Mutations in a nanobody designed against a Sphingomonas VCBS repeat-containing protein

The target was a VCBS repeat-containing protein from an unclassified Sphingomonas, possibly a single domain of it.

Target sequence: MIPFLAVALSLASLPSVSGDFDHDGKRDTAEVVKAAEGYKLLLRRGAALGKPLTLMSLADPANFYLGTAQSGEFATACGKGFGARGMRCNRPRVTLKGNELAFGFREASDGVAIWKGGRFDLVWLTD

Starting nanobody, numbered sequentially along the chain: QVQLQESGGGLVQAGGSLRLSCAASGNTDSLFRVGWYRQAPGKEREFVAAIGLFDFEFYADSVKGRFTISRDNAKNTVYLQMNSLKPEDTAVYYCASGRGRYWGQGTQVTVSS

The two are predicted to dock like this:
Amino acid sequence: MIPFLAVALSLASLPSVSGDFDHDGKRDTAEVVKAAEGYKLLLRRGAALGKPLTLMSLADPANFYLGTAQSGEFATACGKGFGARGMRCNRPRVTLKGNELAFGFREASDGVAIWKGGRFDLVWLTD
Amino acid sequence: QVQLQESGGGLVQAGGSLRLSCAASGNTDSLFRVGWYRQAPGKEREFVAAIGLFDFEFYADSVKGRFTISRDNAKNTVYLQMNSLKPEDTAVYYCASGRGRYWGQGTQVTVSS
Repeated sequence: MIPFLAVALSLASLPSVSGDFDHDGKRDTAEVVKAAEGYKLLLRRGAALGKPLTLMSLADPANFYLGTAQSGEFATACGKGFGARGMRCNRPRVTLKGNELAFGFREASDGVAIWKGGRFDLVWLTD
Repeated sequence: QVQLQESGGGLVQAGGSLRLSCAASGNTDSLFRVGWYRQAPGKEREFVAAIGLFDFEFYADSVKGRFTISRDNAKNTVYLQMNSLKPEDTAVYYCASGRGRYWGQGTQVTVSS
């Protein structure tokens, strides 16, 4: 009897998360996809499914994660003193409503994407 | 300055459980991420689990489903609940923060068959 249930090792899937990232009441989806060179983080707004936004490019998605933010007031990375020496910190703090797209690298930096009238601003919270 | 102190290691039979603690003290205001690493004799140190911003949890594939990380901010303590332990989990376990700037002294976990 040949078993039909061969154990298929699942391939590591690229990160994906859904939520209301632009706070318009419609479900949005963020996902990492392959690009011609490397990868990119795409966001598909529920209000504009045919017009995905490219939020960033990634050379290697290893250790990259997606999630949703908690609400509250947070110091940004530059507000905590991280960043290039001599650079001004134009946004030392942010206020999050909760459920903003969070992203980062498991062993390094964390950020959020904040909807601002037609685009997402990417704000790093840790280095 | 941050000081990290592990506790909770010991000898346990295969299939058993242990709970490790990592207590942080000093200037902890900027600690967003605490991780557990382990090093078995003759091996390089490897990542086990971490808890980060917004309490996101991260696990090495070898421990997913068996280990659970958690944090008590009031006590400045991170916990690693280790269930279904196997002999290959035998190692010195270290907690770390600050992108490797701060390390505890380590706690031995020995899993006998």

Every structure and every effect on binding described here was computed, and none was measured in the laboratory.

1. The F54N candidate was predicted to bind much more weakly than the starting design. Phe54, in the binder's CDR2 loop, had nestled among the target's Ala69, Gln70, Phe74, Leu96, Ala102, Val112 and Leu125. With asparagine there, the complex could not be modelled reliably. A small polar amide was probably a poor substitute for a ring in this largely hydrophobic pocket, and the starting sequence remained the working design.

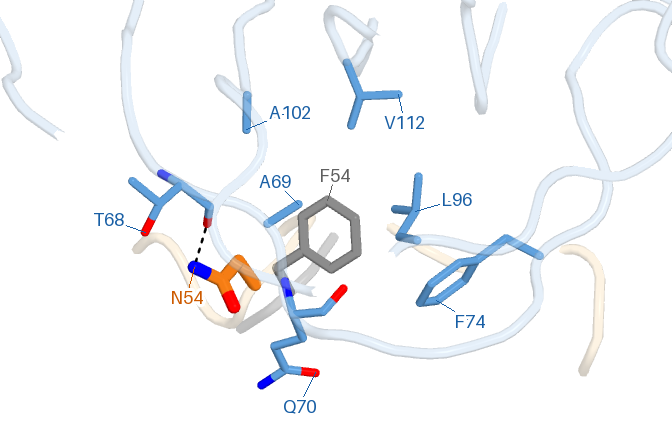
The F54N site with target residues including Phe74, Leu96 and Val112, showing the old side chain in gray, the new one in orange and the target's residues in blue. Each close-up shows one of several predicted models, with close polar atoms joined by dashes; some don't hold up in repeat predictions, and the text doesn't count them.

2. F58E was expected to give a far weaker binder. The binder's Phe58, also in CDR2, had rested against the target's Tyr65 and Arg106, and the glutamate version had no dependable binding geometry. Although glutamate can pair with arginine, the result suggested that this surface preferred an apolar ring, which can lie against both aromatic and guanidinium groups. Phe58 stayed.

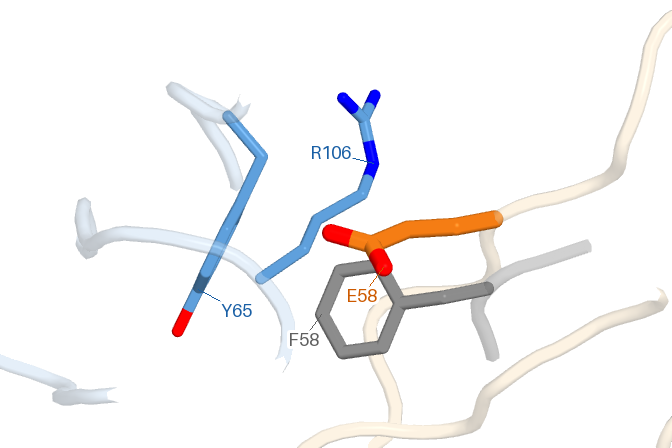
The F58E mutation beside the target's Tyr65 and Arg106.

3. With G52A, the candidate came out ahead in the prediction. Gly52 in CDR2 had made no consistent contact, and alanine only grazed the target's Tyr65 and Asp110. Nearby, the binder's Arg33 left Glu107 but gained contact with Ala108 and a hydrogen bond to the backbone of Phe105, while the binder's Leu53 reached Thr126. The methyl group may have acted indirectly, by restricting a flexible backbone and settling its neighbours. This candidate became the working design.

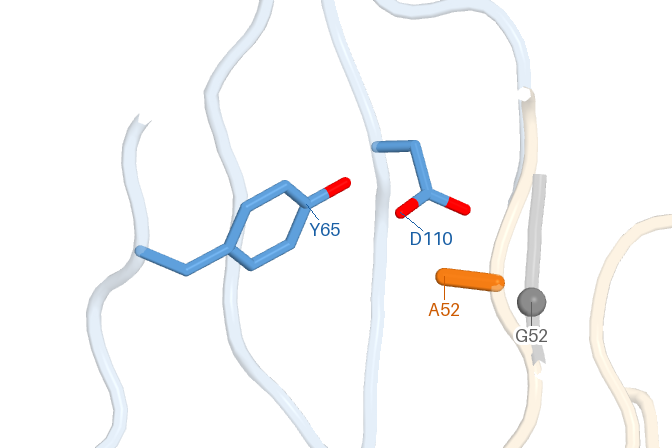
The G52A mutation with the target's Tyr65 and Asp110.

4. R101N was predicted to destabilize the complex severely. Arg101 in the binder's CDR3 had formed a salt bridge with the target's Asp127, whereas the shorter, neutral asparagine found no lasting partner. Elsewhere, the binder's Leu53 lost the target's Thr126, and its Arg33 returned to Glu107. These changes did not establish why the penalty was so large. The mutation was discarded.

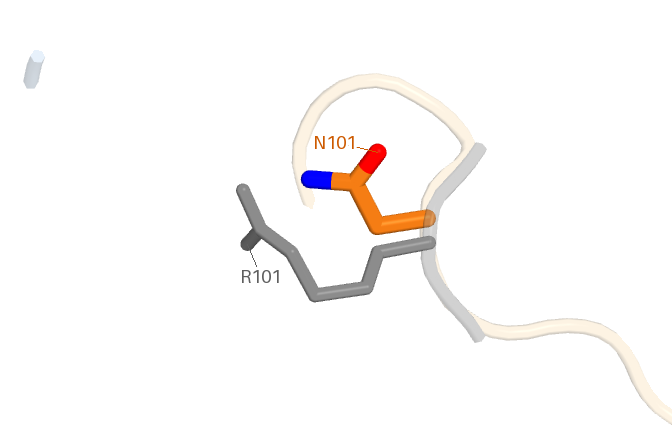
The R101N site, with the old binder laid onto the new pose and no target residue close enough to be drawn.

5. D29E left predicted binding essentially unchanged. Asp29 in the binder's CDR1 lay against the target's helical Lys80, and glutamate did the same. With both charge and contact preserved, the extra methylene apparently added nothing, and the working design kept Asp29.

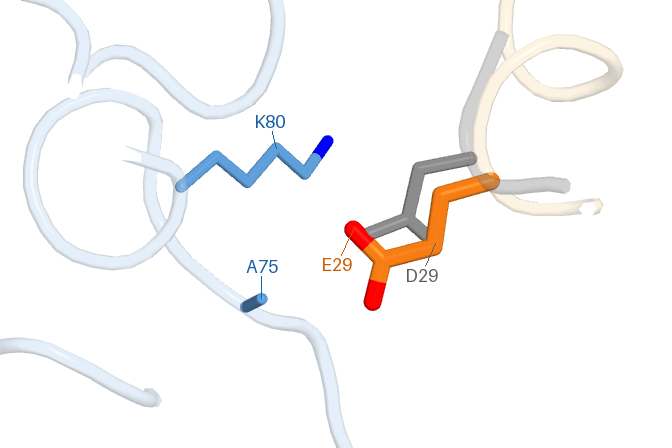
The D29E mutation near the target's Ala75 and Lys80.

6. The F56L candidate fell far behind in the prediction. Phe56 in CDR2 had covered the target's strand residues Tyr65, Gly67, Thr68 and Ala102, and the leucine version could not be placed on the target with any certainty. Glycine and alanine leave a shallow surface that a flat ring can cover closely, so hydrophobicity alone was probably not enough. Phenylalanine was retained.

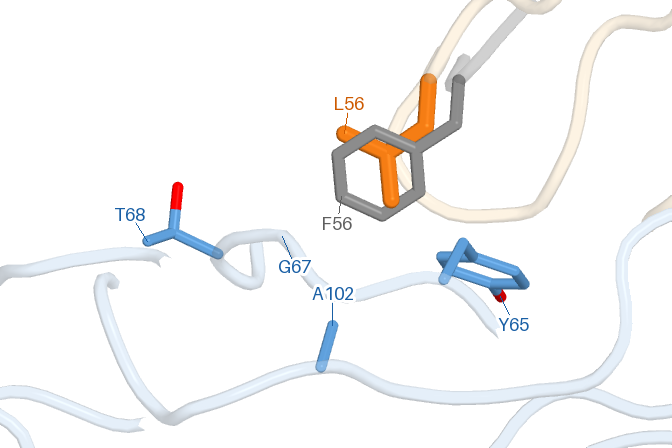
The F56L mutation with the target's Tyr65, Gly67, Thr68 and Ala102.

7. F32D was predicted to tighten binding. Phe32 in CDR1 had only brushed the target's Lys80 and Thr126, but aspartate sat against Lys80 and formed a salt bridge with it. The binder's Arg33 also gained contact with the target's Ser109, while its framework Tyr37 lost a hydrogen bond to Glu107. Trading an underused hydrophobic ring for a complementary charge was the likely benefit, and the mutation joined G52A in the working design.

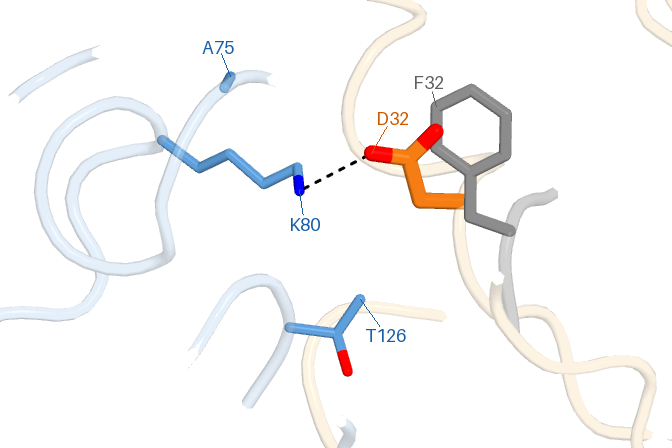
The F32D mutation with the target's Ala75, Lys80 and Thr126.

8. L53V was expected to make a stronger binder. Valine at this CDR2 position kept leucine's contacts with the target's Phe74, Asp110 and Leu125, gave up Thr126, and added a hydrogen bond from its own backbone to Asp110. The binder's Arg33 exchanged a hydrogen bond to the backbone of Ala108 for one to that of Ser109, and the binder's Asp55 gained a hydrogen bond to Gln70. The shorter side chain may have let the loop sit closer to the target. Val53 was carried forward.

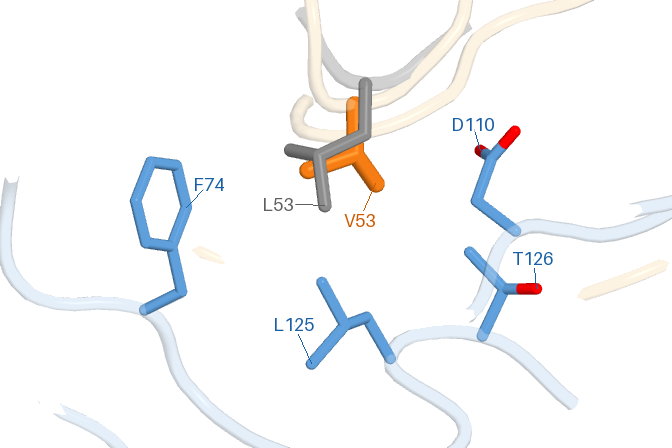
The L53V mutation with the target's Phe74, Asp110, Leu125 and Thr126.

9. R101P came out about level with the working design in the prediction. The binder's Arg101 had by now been touching the target's Phe82 as well as pairing with Asp127, and proline kept neither interaction. The binder's Arg99 meanwhile gained contact with Ala108 and ceased to lie against Asp127. The salt bridge therefore seemed dispensable, at least in this background, and the contacts did not explain why proline was tolerated when asparagine had not been. Arg101 remained.

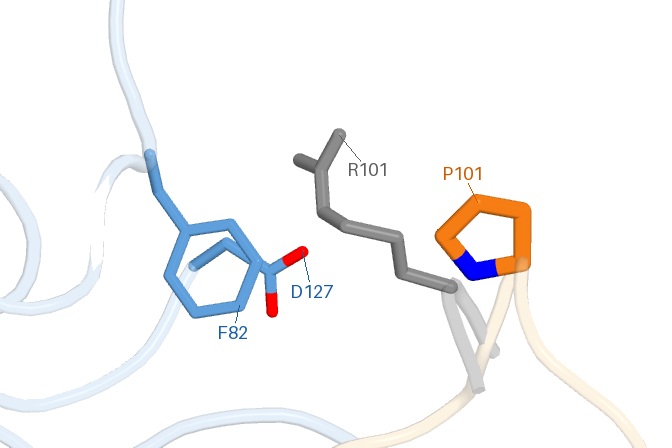
The R101P mutation with the target's Phe82 and Asp127.

10. The F58Y candidate was predicted to bind much more weakly. Tyrosine still met the target's Tyr65 and Arg106, as phenylalanine had, but the binder's Phe54 lost contact with Val112 in the hydrophobic pocket. The added hydroxyl may have nudged CDR2 out of position, although so small a change in contacts hardly accounted for the size of the loss. The mutation was not kept.

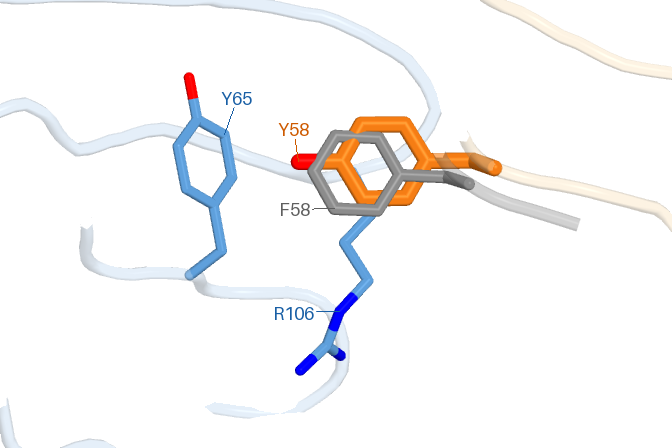
The F58Y mutation beside the target's Tyr65 and Arg106.

11. F56L, now made in the working design that carried Asp32 and Val53, was predicted to destabilize the complex. Leucine touched only the target's Tyr65, abandoning Gly67, Thr68 and Ala102, and the binder's Phe54 slipped away from Val112. The penalty was smaller than before, but it again suggested that a branched side chain could not cover the ring's footprint. Phe56 stayed.

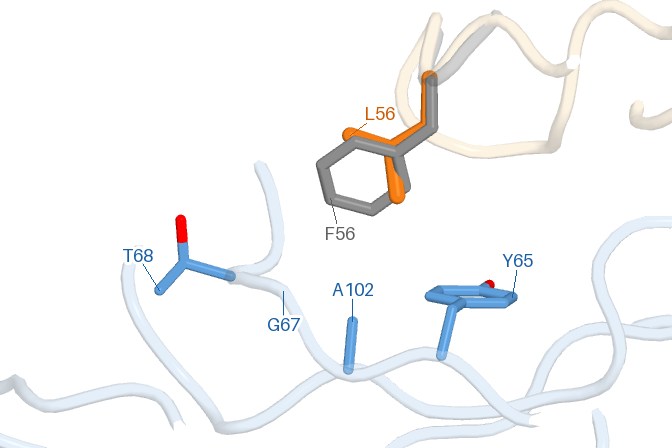
The F56L mutation shown against the target's Tyr65, Gly67, Thr68 and Ala102.

12. A repeat of D29E made no appreciable difference to predicted binding. In this background the binder's Asp29 touched the target's Ala75 and formed a salt bridge with Arg93. Glutamate kept the bridge but lost Ala75, which suggested that the length of the acid mattered little. The working design was unchanged.

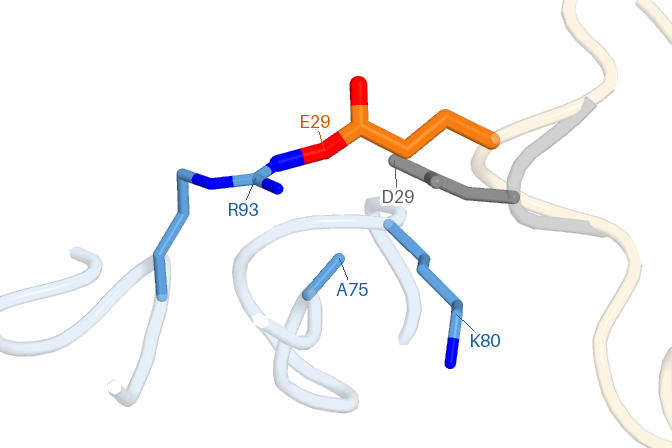
The D29E mutation with the target's Ala75, Lys80 and Arg93.

13. R33N and F58N, made together, were expected to give a far weaker binder. Arg33 in CDR1 had hydrogen-bonded to the target's backbone at Phe105, Arg106 and Ser109, touched Ala108, Ser109 and Thr126, and formed a salt bridge with Asp110. The binder's Phe58 had lain against Tyr65 and Arg106. No trustworthy model of the complex emerged for the double mutant. Asparagine offered neither arginine's reach and charge nor phenylalanine's ring, but the loss could not be divided between the mutations, and both were dropped.

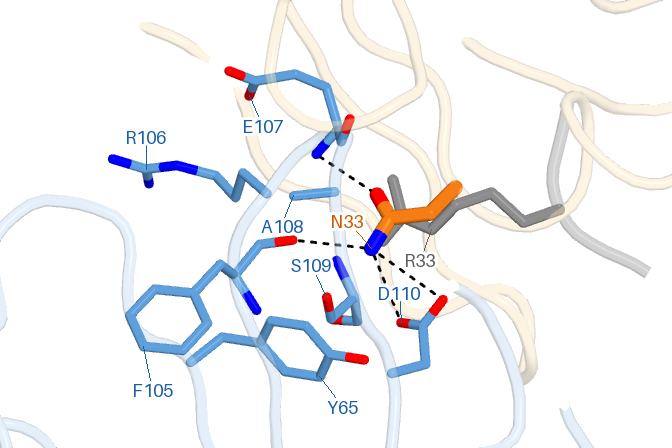
The R33N site of the double mutant, with target residues including Phe105, Arg106, Ser109 and Asp110.

14. With F58W, the candidate came out behind in the prediction. Tryptophan preserved the contacts with the target's Tyr65 and Arg106, but the binder's Val53 lost Leu125 and its Phe54 lost Val112. As with tyrosine, a larger aromatic group appeared to disturb the fit of the rest of CDR2. Phe58 was retained.

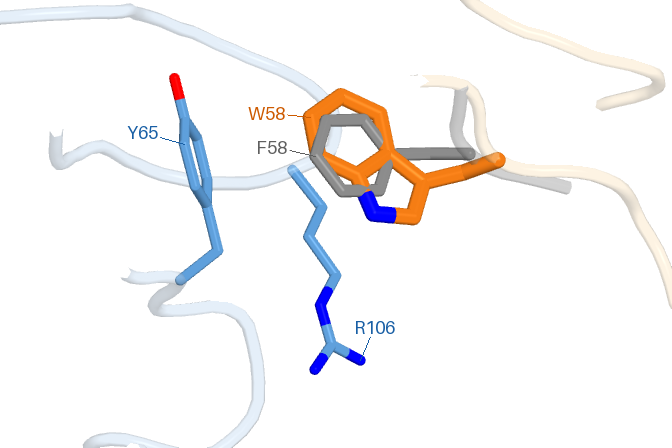
The F58W mutation beside the target's Tyr65 and Arg106.

15. D55K was predicted to bind about as tightly as the working design. Asp55 in CDR2 had hydrogen-bonded to the target's loop residue Gln70, whereas lysine simply leaned against it. Tolerance of a charge reversal suggested that neither the acid nor its hydrogen bond contributed much. The mutation was not adopted.

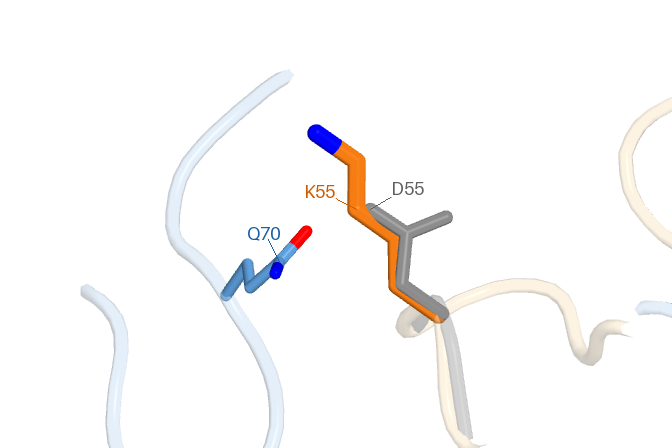
The D55K mutation next to the target's Gln70.

16. The pair D29N and R99G was predicted to stabilize the complex. In CDR1, Asn29 gave up aspartate's contact with the target's Ala75 and its salt bridge with Arg93. In CDR3, Arg99 had lain against the target's Asp127 and hydrogen-bonded to its backbone, while glycine made only glancing contact. The gains lay elsewhere: the binder's Ser30 came against the target's Lys80, and the backbone of its Leu31 formed a hydrogen bond to that lysine. CDR1 may have resettled more favorably, but neither mutation was tried alone, so neither could be credited. Both entered the working design.

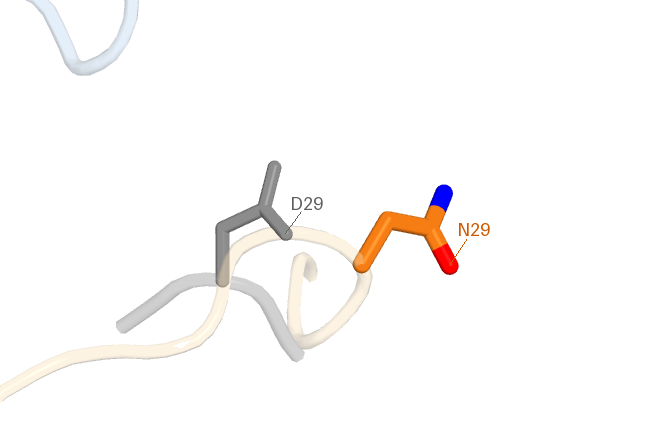
The D29N site of the double mutant, with the old binder laid onto the new pose and no target residue close enough to be drawn.

17. The R33Y candidate was predicted to bind far more weakly. The binder's Arg33 had kept its hydrogen bonds to the target's backbone at Phe105, Arg106 and Ser109, its contact with Ala108 and its salt bridge with Asp110. With tyrosine, the binder's placement became uncertain. A rigid, neutral ring presumably could not replace a charged group that donates hydrogen bonds in several directions. Arg33 stayed.

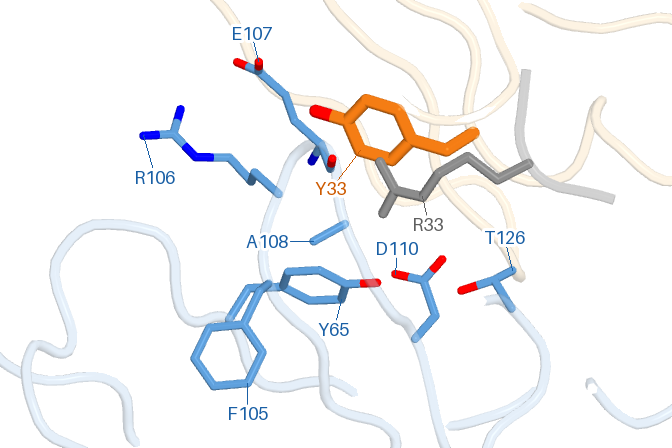
The R33Y mutation with target residues including Phe105, Arg106, Ala108 and Asp110.

18. Y59E neither strengthened nor weakened predicted binding to any clear degree. Tyr59 in CDR2 had only skimmed the target's Arg106, and glutamate made no persistent contact. The position was probably too peripheral for the new charge to matter, and tyrosine was kept.

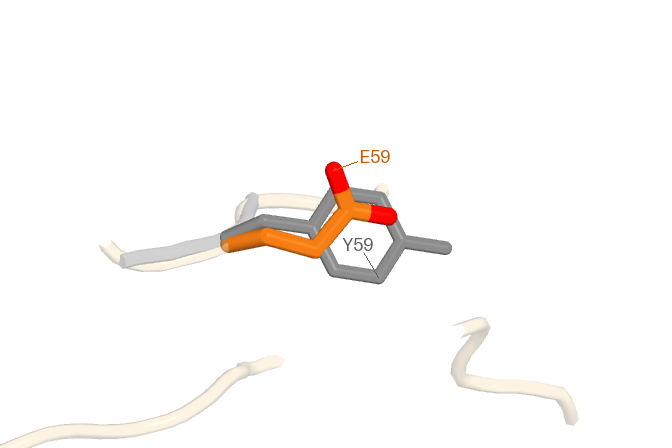
The Y59E site, with no target residue close enough to be drawn.

19. D55N also came out roughly even in the prediction. The binder's Asp55 lost its hydrogen bond to the target's Gln70, which asparagine touched only lightly. Like the lysine variant, this suggested a permissive position, and the working design kept Asp55.

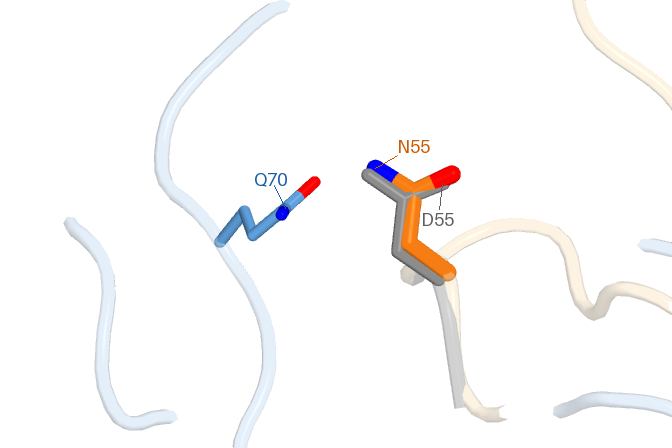
The D55N mutation next to the target's Gln70.

The best design overall was candidate 16, carrying D29N, F32D, G52A, L53V and R99G. Its interface was modelled with confidence, and it was expected to be a much stronger binder than the starting nanobody.

Final sequence: QVQLQESGGGLVQAGGSLRLSCAASGNTNSLDRVGWYRQAPGKEREFVAAIAVFDFEFYADSVKGRFTISRDNAKNTVYLQMNSLKPEDTAVYYCASGGGRYWGQGTQVTVSS

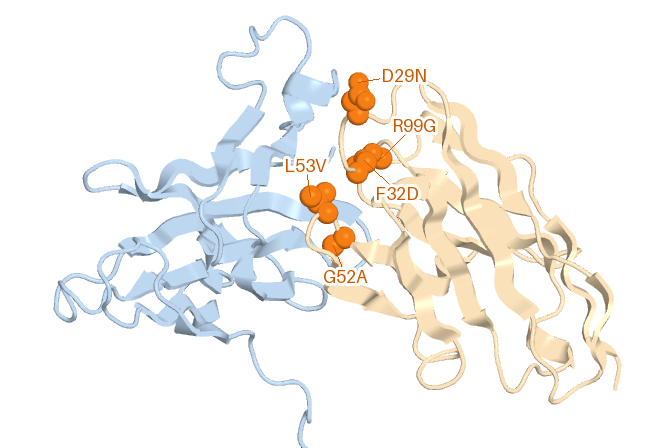
The whole final complex, with the target in pale blue, the binder in pale orange and the side chains that differ from the start as orange spheres.

The predictions favored an interface built on the binder's CDR2 phenylalanines: Phe54 in the pocket around the target's Phe74, Leu96 and Val112, Phe56 over Gly67 and Ala102, and Phe58 against Tyr65 and Arg106. Beside them, compact Ala52 and Val53 were preferred. In CDR1, the predictions favored arginine at position 33, to engage the target's Asp110 and nearby backbone, and aspartate at position 32, to pair with its Lys80.

Binder positions 55 and 59 tolerated the changes tried, and the salt bridges from positions 29 and 101 appeared optional. The changes to avoid, on these predictions, were a small polar residue at 54, leucine at 56, an acid or a larger ring at 58, loss of arginine at 33, and asparagine at 101.